# Reviewing an antibody Fv interface on Bemisia tabaci EIF1AD

The target was the probable RNA-binding protein EIF1AD from the whitefly Bemisia tabaci, possibly a single domain of it. Its site combined a face of strands bearing hydrophobic and lysine side chains, neighbouring loops, an acidic helix and part of the tail. All structures and changes in binding described here were predicted, and none was measured.

Target sequence: MTEPTAEQKIVKILSGKGNYLHEAELPDKTKFLISMPSKFRRNVWIKNGDFVIVDPIKEGNKVKGEISKVLTKDYIKYLRTANCWPEEFDEVKNEVSNRPPIEDSYSSSSSSDSE

Starting Fv: VH: EVQLVESGGGLVQPGGSLRLSCAASGFSINDHTMHWVRQAPGKGLEWVASITALFNVPSYADSVKGRFTISADTSKNTAYLQMNSLRAEDTAVYYCARALRTALGYWGQGTLVTVSS VL: DIQMTQSPSSLSASVGDRVTITCRASQSIGIYLAWYQQKPGKAPKLLIYSASRLRSGVPSRFSGSRSGTDFTLTISSLQPEDFATYYCQQSDETPLTFGQGTKVEIK

A model of the two together, with the target as the first chain:
């Protein structure tokens, strides 16, 4: 299990679009089409709500990214431990009105929002 | 520190063109979605366009589709808004913004675009 | 397109008052709602993201909440620096859309 490179991103699968294409979204809700490379097509099954690591397709017109890795629950745990998991994808956010605001490093980053 | 500096605003006649620039520092525009938001004098905020530079994914408000083009030059760490076929209703202060999570966390000072005869 | 209906359009309040501003989405947007403060001649400033998360450096007198498609910004004890215009904004889908704004004026 490896961390995403600087040129890779974690995205959420929203829907299948046929022809091994999927609509996916970035943590900020930006949506685009991604392709399943042929090496995965017969051995890997992707459903709505799954997460993947994608590479950008430099010369893509409609298809903007290609799946590099399909993320299992164990892989996601690894990425959380490595501080590489986008918090925007956390399912626990649905209970925000009953929870106090998070005051850790990412929510305290107004002066350090320069990332 | 994160900074965004817009430039390129000015006075232009209807049907004319302008290109706005948003020079970014303190982060790479390749890592974050960049936005343009405008505010007509005395009016509220209107989102105009966004780009995710890493994947070259632009999106546009219906009011500007076909007339405006958002782009990014990662080597200059600068986002652009090319505005063609300008109309009086495009008169506004144009802000560049960077995403923070799903919100617009960082804003430039704005640049005024005035479209009048 | 998702319409964001903000109310009231303006209000007058005194220092120390509890102020509540409401924003309603025309469809479900989950928690993808932000609140901004804008003073005349200045860019907007992000106060709250993800409906209820306070941005670092924003005073704790600001809070946000959600009930279905209704969102609320609350200032528990209004301060002199809080007189400004406030906007909500949904980020669930493009086009990103703002409420019409609420001007908070000194009484």
């Amino acid at each position: 299990m490896t961390e995403p490179t600087a040129e890779q991103k974690i995205v959420k699968i929203l829907s299948g679009k046929g022809n091994y294409l999927h609509e996916a979204e970035l943590p900020d809700k930006t949506k685009f089409l991604i392709s399943m490379p042929s090496k995965f097509r017969r051995n890997v099954w992707i459903k709505n709500g799954d997460f993947v690591i994608v590479d950008p397709i430099k010369e893509g017109n409609k298809v903007k990214g290609e799946i590099s890795k399909v993320l299992t629950k164990d892989y996601i745990k690894y990425l959380r431990t490595a501080n590489c998991w986008p918090e925007e994808f956390d399912e626990v956010k649905n209970e925000v009105s009953n929870r106090p605001p998070i005051e850790d490093s990412y929510s305290s980053s107004s002066s350090s929002d320069s990332e | 520190e994160v900074q965004l500096v817009e430039s390129g605003g000015g006075l232009v006649q209807p049907g004319g063109s302008l290109r706005l620039s948003c020079a970014a520092s303190g982060f790479s525009i390749n890592d974050h979605t960049m936005h343009w938001v405008r505010q007509a004098p005395g009016k509220g905020l209107e989102w105009v366009a966004s780009i995710t530079a890493l994947f070259n994914v632009p999106s546009y408000a219906d009011s500007v589709k076909g007339r405006f083009t958002i782009s990014a030059d990662t080597s200059k760490n600068t986002a652009y808004l090319q505005m063609n076929s300008l109309r009086a209703e495009d008169t506004a202060v144009y802000y560049c913004a960077r995403a923070l999570r799903t919100a617009l966390g960082y804003w430039g000072q704005g640049t005024l675009v005035t479209v009048s005869s | 397109d998702i319409q964001m209906t903000q109310s009231p359009s303006s209000l007058s309040a005194s220092v120390g008052d509890r102020v509540t501003i409401t924003c309603r989405a025309s469809q479900s947007i989950g928690i993808y709602l932000a609140w901004y403060q804008q003073k005349p001649g200045k860019a907007p400033k992000l106060l709250i993201y993800s409906a209820s998360r306070l941005r670092s450096g924003v005073p704790s007198r600001f809070s946000g909440s959600r009930s279905g498609t209704d969102f609320t910004l609350t200032i528990s004890s209004l301060q002199p620096e809080d007189f400004a215009t406030y906007y909500c904004q949904q980020s669930d889908e493009t086009p990103l859309t703002f409420g019409q704004g609420t001007k908070v004026e000194i009484k």

Residues are numbered sequentially along each chain, not by an antibody scheme. Binder residues are marked VH or VL, and unmarked residues belong to the target. At each step, a replacement was made in the template, the best design so far, and compared with it.

At the start, CDR-H2 lay across the strands, with VH Phe55 against Lys9, Leu26, Phe32, Val54, Pro56 and Lys64. Nearby, VH Thr33 hydrogen-bonded to Asp28, and VL Asp92 formed a salt bridge with Lys29.

## CDR-H3 and the acidic helix

In the VH Arg101Lys variant, the binder's predicted hold on the target was essentially unchanged. The arginine had rested against Glu88. With the Fv repositioned, lysine kept that contact and formed a salt bridge with Glu87. Either positive side chain suited these glutamates, but the new ion pair brought no evident gain.

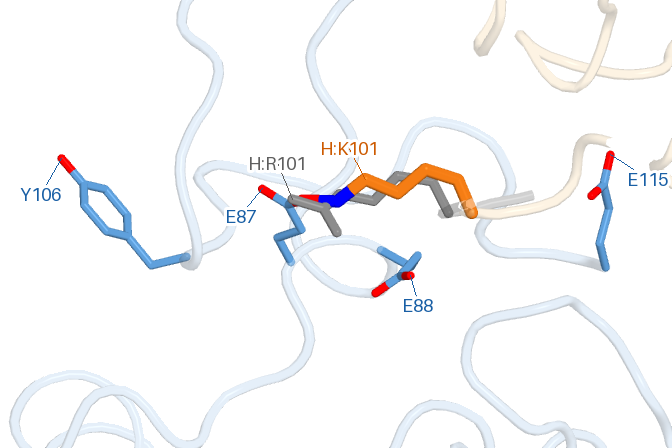
VH Arg101Lys near Glu87 and Glu88, with the old side chain gray, the new one orange and target residues blue. Here and below, any dashes link polar atoms that lie close in one sampled model; a bond that most other predictions lack is treated as absent in the text.

The VH Arg101Tyr change also seemed to do little to modelled binding. Tyrosine retained the Glu88 contact, hydrogen-bonded to Glu87 and reached Pro101, while the Fv moved and brought VH Glu1 to Ser107 and VH Val2 to Asp104. A positive charge was apparently dispensable here, and arginine stayed.

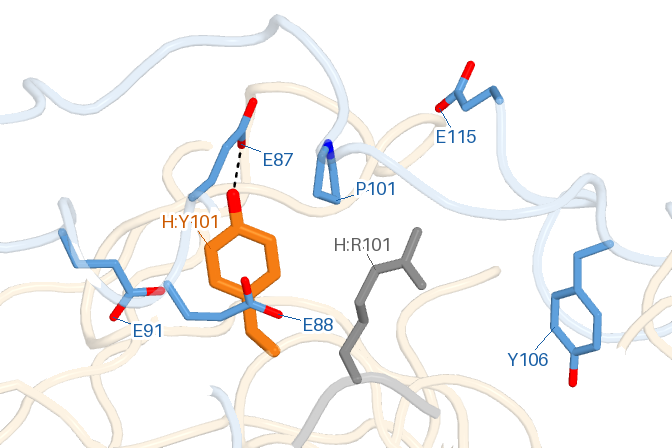
VH Arg101Tyr with Glu87, Glu88, Glu91 and Pro101.

## CDR-H2 and the strand face

In our computational screen, VH Val57Tyr was predicted to weaken binding. Valine had nestled against Thr30, Phe32 and Lys64. Tyrosine kept those neighbours and added a hydrogen bond to the Lys31 backbone, but the binder shifted and VH Thr52 lost its hydrogen bond to Thr30. The larger ring may have fitted only by disturbing the loop around it.

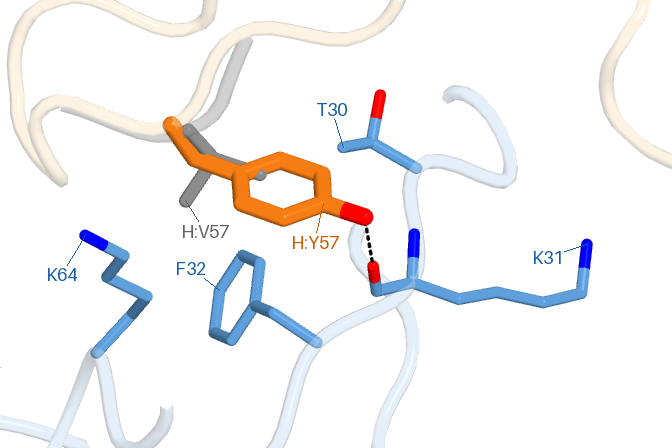
VH Val57Tyr with Thr30, Lys31, Phe32 and Lys64, the old binder overlaid on the new pose.

With VH Val57Lys, predicted binding came out far weaker than for the template. The variant could not be placed reliably on the target, so its contacts were unknown. A long, positive side chain would plausibly be unwelcome beside Phe32 and Lys64. Both results suggested a preference for something compact and nonpolar, and valine was retained.

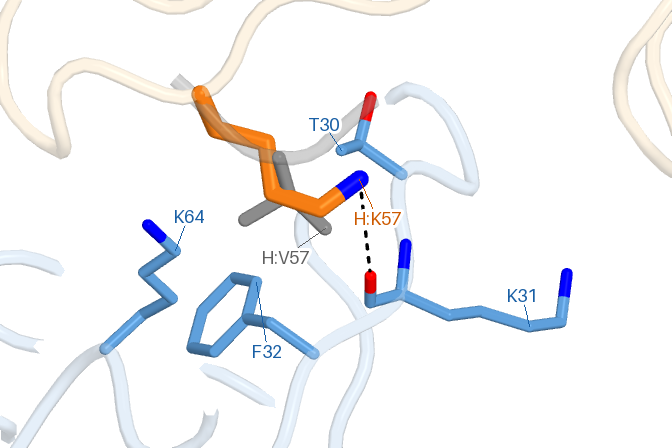
VH Val57Lys with Thr30, Lys31, Phe32 and Lys64.

## The tail and the VL loops

In the VH Tyr106Phe variant, the computed hold on the target stayed about the same. This CDR-H3 tyrosine had hydrogen-bonded to the backbone of Asp113. Phenylalanine, lacking the hydroxyl, made no lasting contact in the altered pose. The bond to the tail therefore appeared to be worth little.

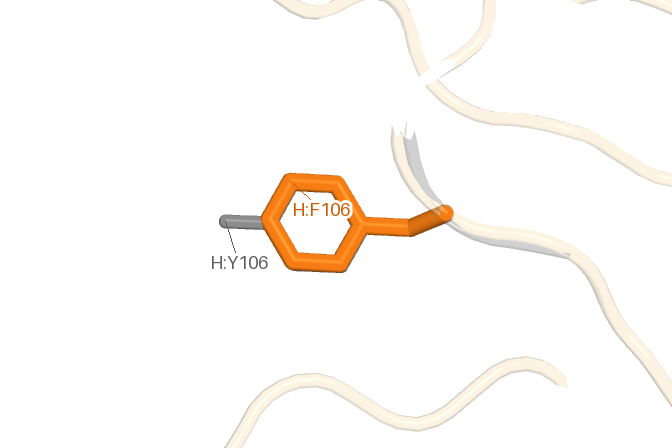
VH Tyr106Phe, the old binder overlaid on the new pose, with no target residue close enough to draw.

The VL Ser56Thr change seemed to make no real difference to predicted binding. The CDR-L2 serine had only grazed Ser110, and after the binder resettled, threonine had no consistent partner. There had been little interaction to lose, and the extra methyl group found no evident use.

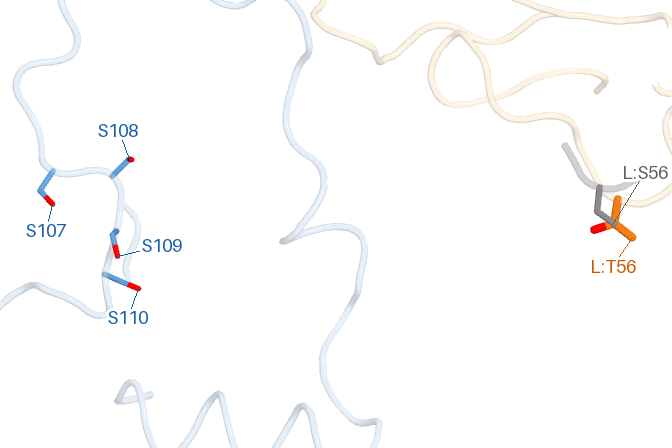
VL Ser56Thr beside the tail from Ser107 to Ser110.

VL Ser52Arg, also in CDR-L2, was predicted to leave binding about where it was. Serine had made no stable contact, whereas arginine brushed Asp104, Tyr106 and Ser107. The accompanying movement let VL Ser50 hydrogen-bond to Glu91. Although arginine complemented an acidic tail in principle, such glancing contacts apparently added little.

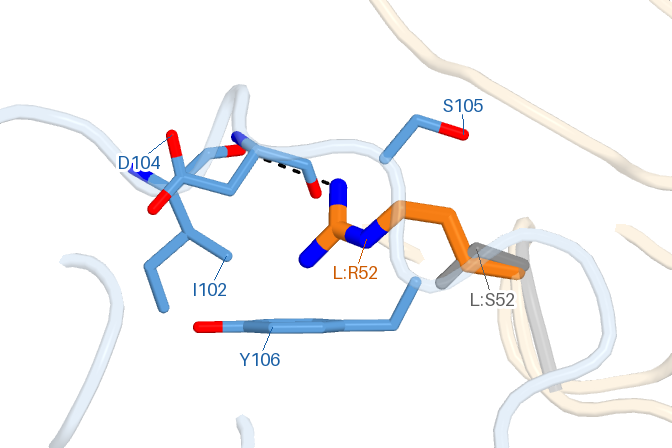
VL Ser52Arg with Ile102, Asp104, Ser105 and Tyr106, the old binder overlaid on the new pose.

With VL Arg53His, modelled binding came out about equal to the template's. The arginine had just reached Glu87, and the shorter, mostly neutral histidine held no regular contact. The Fv moved, and the bond from VL Ser50 to Glu91 appeared again without a net benefit. The starting design remained the template.

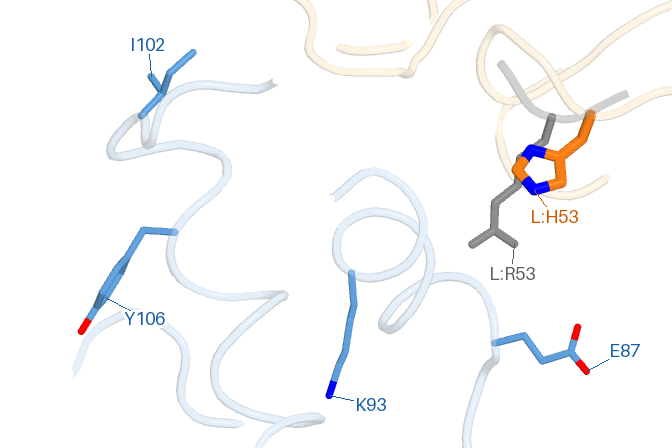
VL Arg53His with Glu87, Lys93, Ile102 and Tyr106.

In the VL Gly30Tyr variant, the predicted hold on the target was stronger, and this design became the template. Glycine in CDR-L1 had made no persistent contact, while tyrosine lightly met Val92. The binder also reoriented, and VH Thr33 gained a hydrogen bond to Thr30. The ring's own contact seemed too slight to explain the gain, which may have come partly from a better seating of the whole Fv.

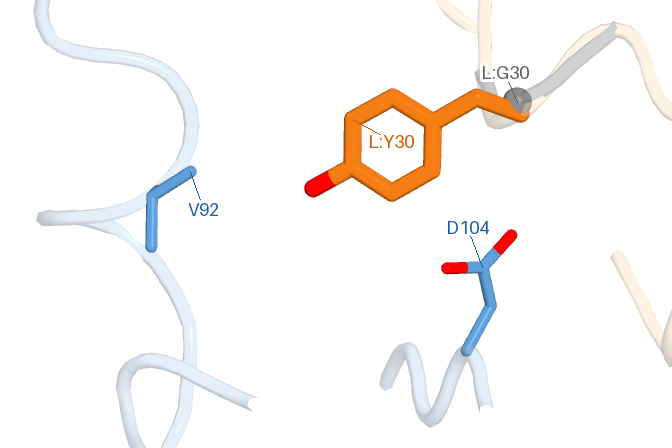
VL Gly30Tyr with Val92 and Asp104, the old binder overlaid on the new pose.

## CDR-H3, CDR-H2 and CDR-L2 near acidic residues

The VH Leu100Arg change, made with VL Tyr30 in place, seemed to leave computed binding much as it was. Neither side chain engaged the target consistently at this CDR-H3 position, so the added charge found no partner. As the pose changed, VH Thr102 lost its contact with Asp28 at no apparent net cost.

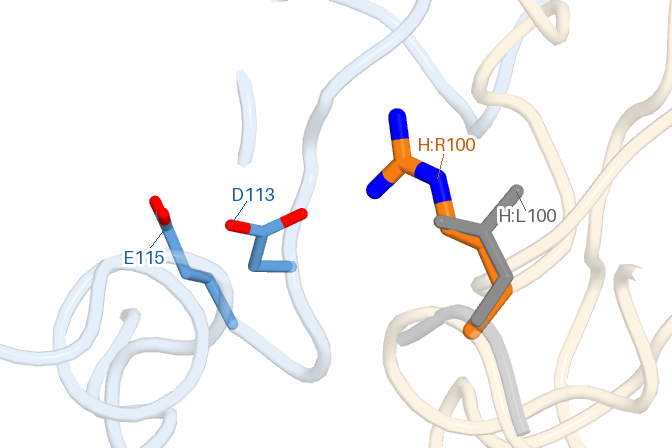
VH Leu100Arg with Asp113 and Glu115.

In the screen, VH Leu54Thr was predicted to weaken binding sharply. The CDR-H2 leucine had lain against Glu7, Lys9 and Pro56. Threonine kept the latter two but no longer reached Glu7, and a new salt bridge from VH Asp31 to Lys9 did not compensate. Leucine probably covered the proline ring and the aliphatic stems of the charged residues better than a short, polar side chain could, and it was kept.

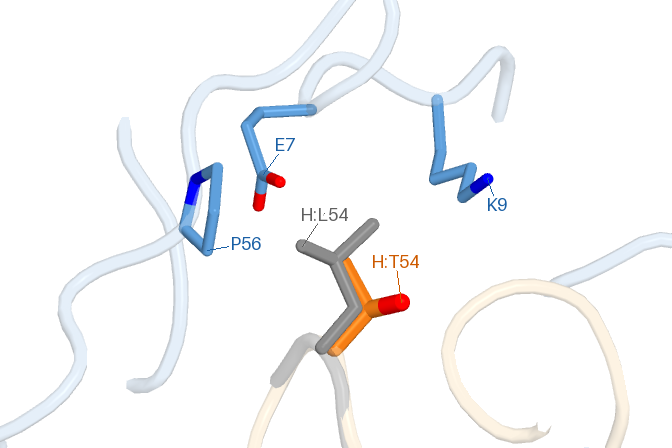
VH Leu54Thr with Glu7, Lys9 and Pro56.

With VH Leu100Asn, predicted binding came out level with the template's. Like leucine, asparagine had no dependable contact, although a change in pose brought VL Tyr30 against Glu95. Hydrophobic, positive and neutral polar residues had now fared alike here, consistent with a side chain that contributed little to the interface.

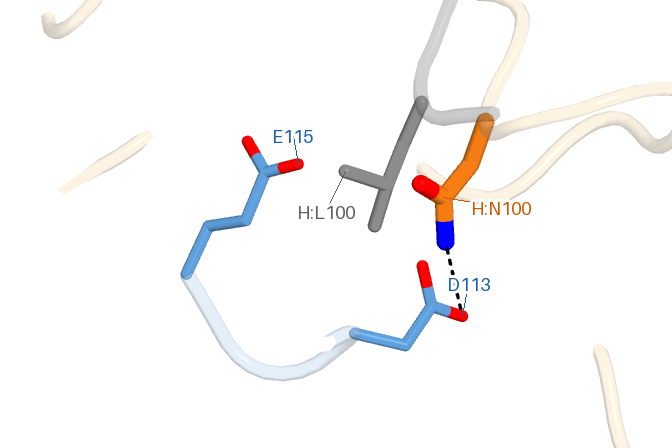
VH Leu100Asn with Asp113 and Glu115.

In the VL Arg53Leu variant, the modelled hold on the target was roughly unchanged. In the current template, this arginine formed salt bridges with Glu87 and Glu91, whereas leucine merely skimmed Glu91. The Fv adjusted, and VH Arg101 gave up its packing against Glu87 while pairing with Glu91, which may have offset the loss. As with histidine earlier, the charge seemed dispensable, though the template kept it.

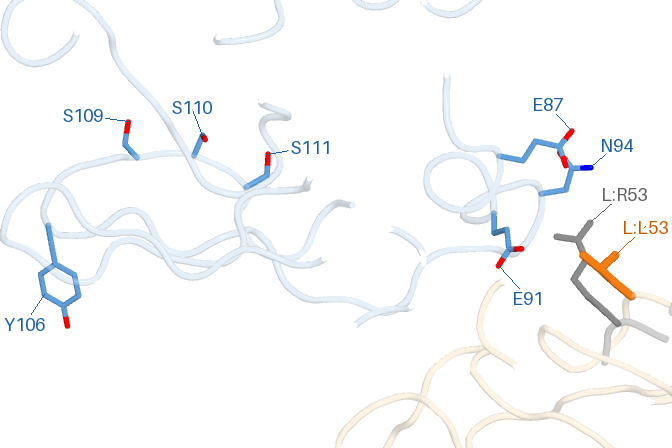
VL Arg53Leu with Glu87, Glu91, Asn94 and Tyr106.

## The CDR-H2 backbone

The VH Asn56Thr change seemed to hurt predicted binding and was not kept. Both residues made a backbone hydrogen bond to Lys64, so the contacts did not explain the loss, although the pose changed. Asparagine tolerates turn conformations that beta-branched threonine disfavors, which offered one possible reason.

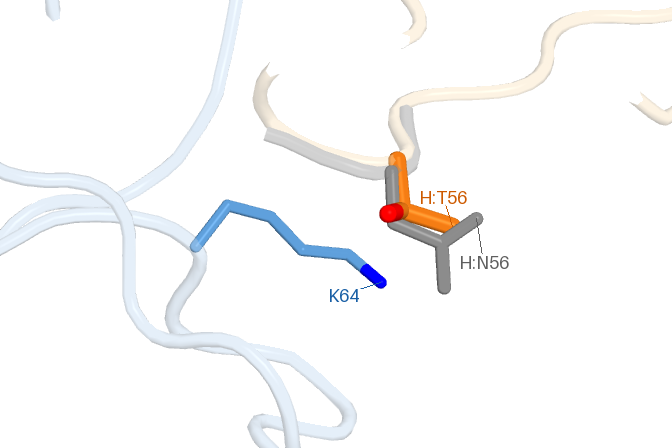
VH Asn56Thr with Lys64.

VH Pro58Leu was predicted to strengthen binding, and this variant became the template. Neither proline nor leucine held a steady contact with the target, leaving the gain without a direct explanation. The Fv did shift, and removing proline's backbone constraint may have let the neighbouring CDR-H2 residues settle more favorably.

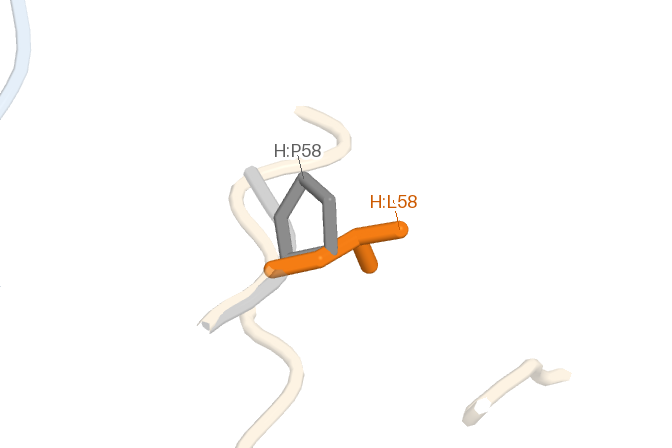
VH Pro58Leu, with no target residue close enough to draw.

## What the target wants from a binder

The best design carried VL Gly30Tyr and VH Pro58Leu. It was predicted to bind far better than the starting Fv, with a confidently modelled interface.

Final Fv: VH: EVQLVESGGGLVQPGGSLRLSCAASGFSINDHTMHWVRQAPGKGLEWVASITALFNVLSYADSVKGRFTISADTSKNTAYLQMNSLRAEDTAVYYCARALRTALGYWGQGTLVTVSS VL: DIQMTQSPSSLSASVGDRVTITCRASQSIYIYLAWYQQKPGKAPKLLIYSASRLRSGVPSRFSGSRSGTDFTLTISSLQPEDFATYYCQQSDETPLTFGQGTKVEIK

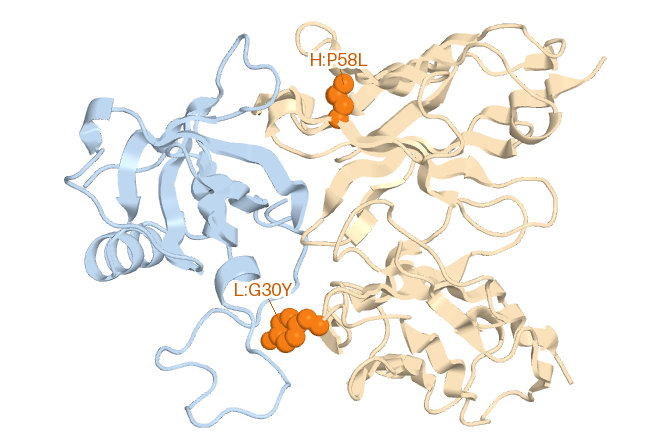
The whole final complex, with the target pale blue, the binder pale orange and the side chains that differ from the start as orange spheres.

The predictions favored nonpolar coverage of the strand face by CDR-H2. That meant leucine at VH 54 against Glu7, Lys9 and Pro56, and compact valine at VH 57 against Thr30, Phe32 and Lys64. Between them, VH Phe55 made broad contact but was never varied. Asparagine was preferred to threonine at VH 56, and leucine to proline at VH 58.

At VL 30 they favored tyrosine over glycine, and in the final model it hydrogen-bonded to the backbone of Val92 and Lys93 and lay against Lys93. Untested polar contacts supported the interface, including VH Thr33 with Asp28 and Thr30, VL Asp92 with Lys29, and framework VL Arg66 with Glu95.

Around the acidic helix, VH 101 and VL 53 each tolerated uncharged residues, and replacements at VH 100 or near the tail offered no predicted gain. The predictions argued most clearly against a short, polar residue at VH 54 and a bulky or positive one at VH 57, even where a replacement added a hydrogen bond or salt bridge.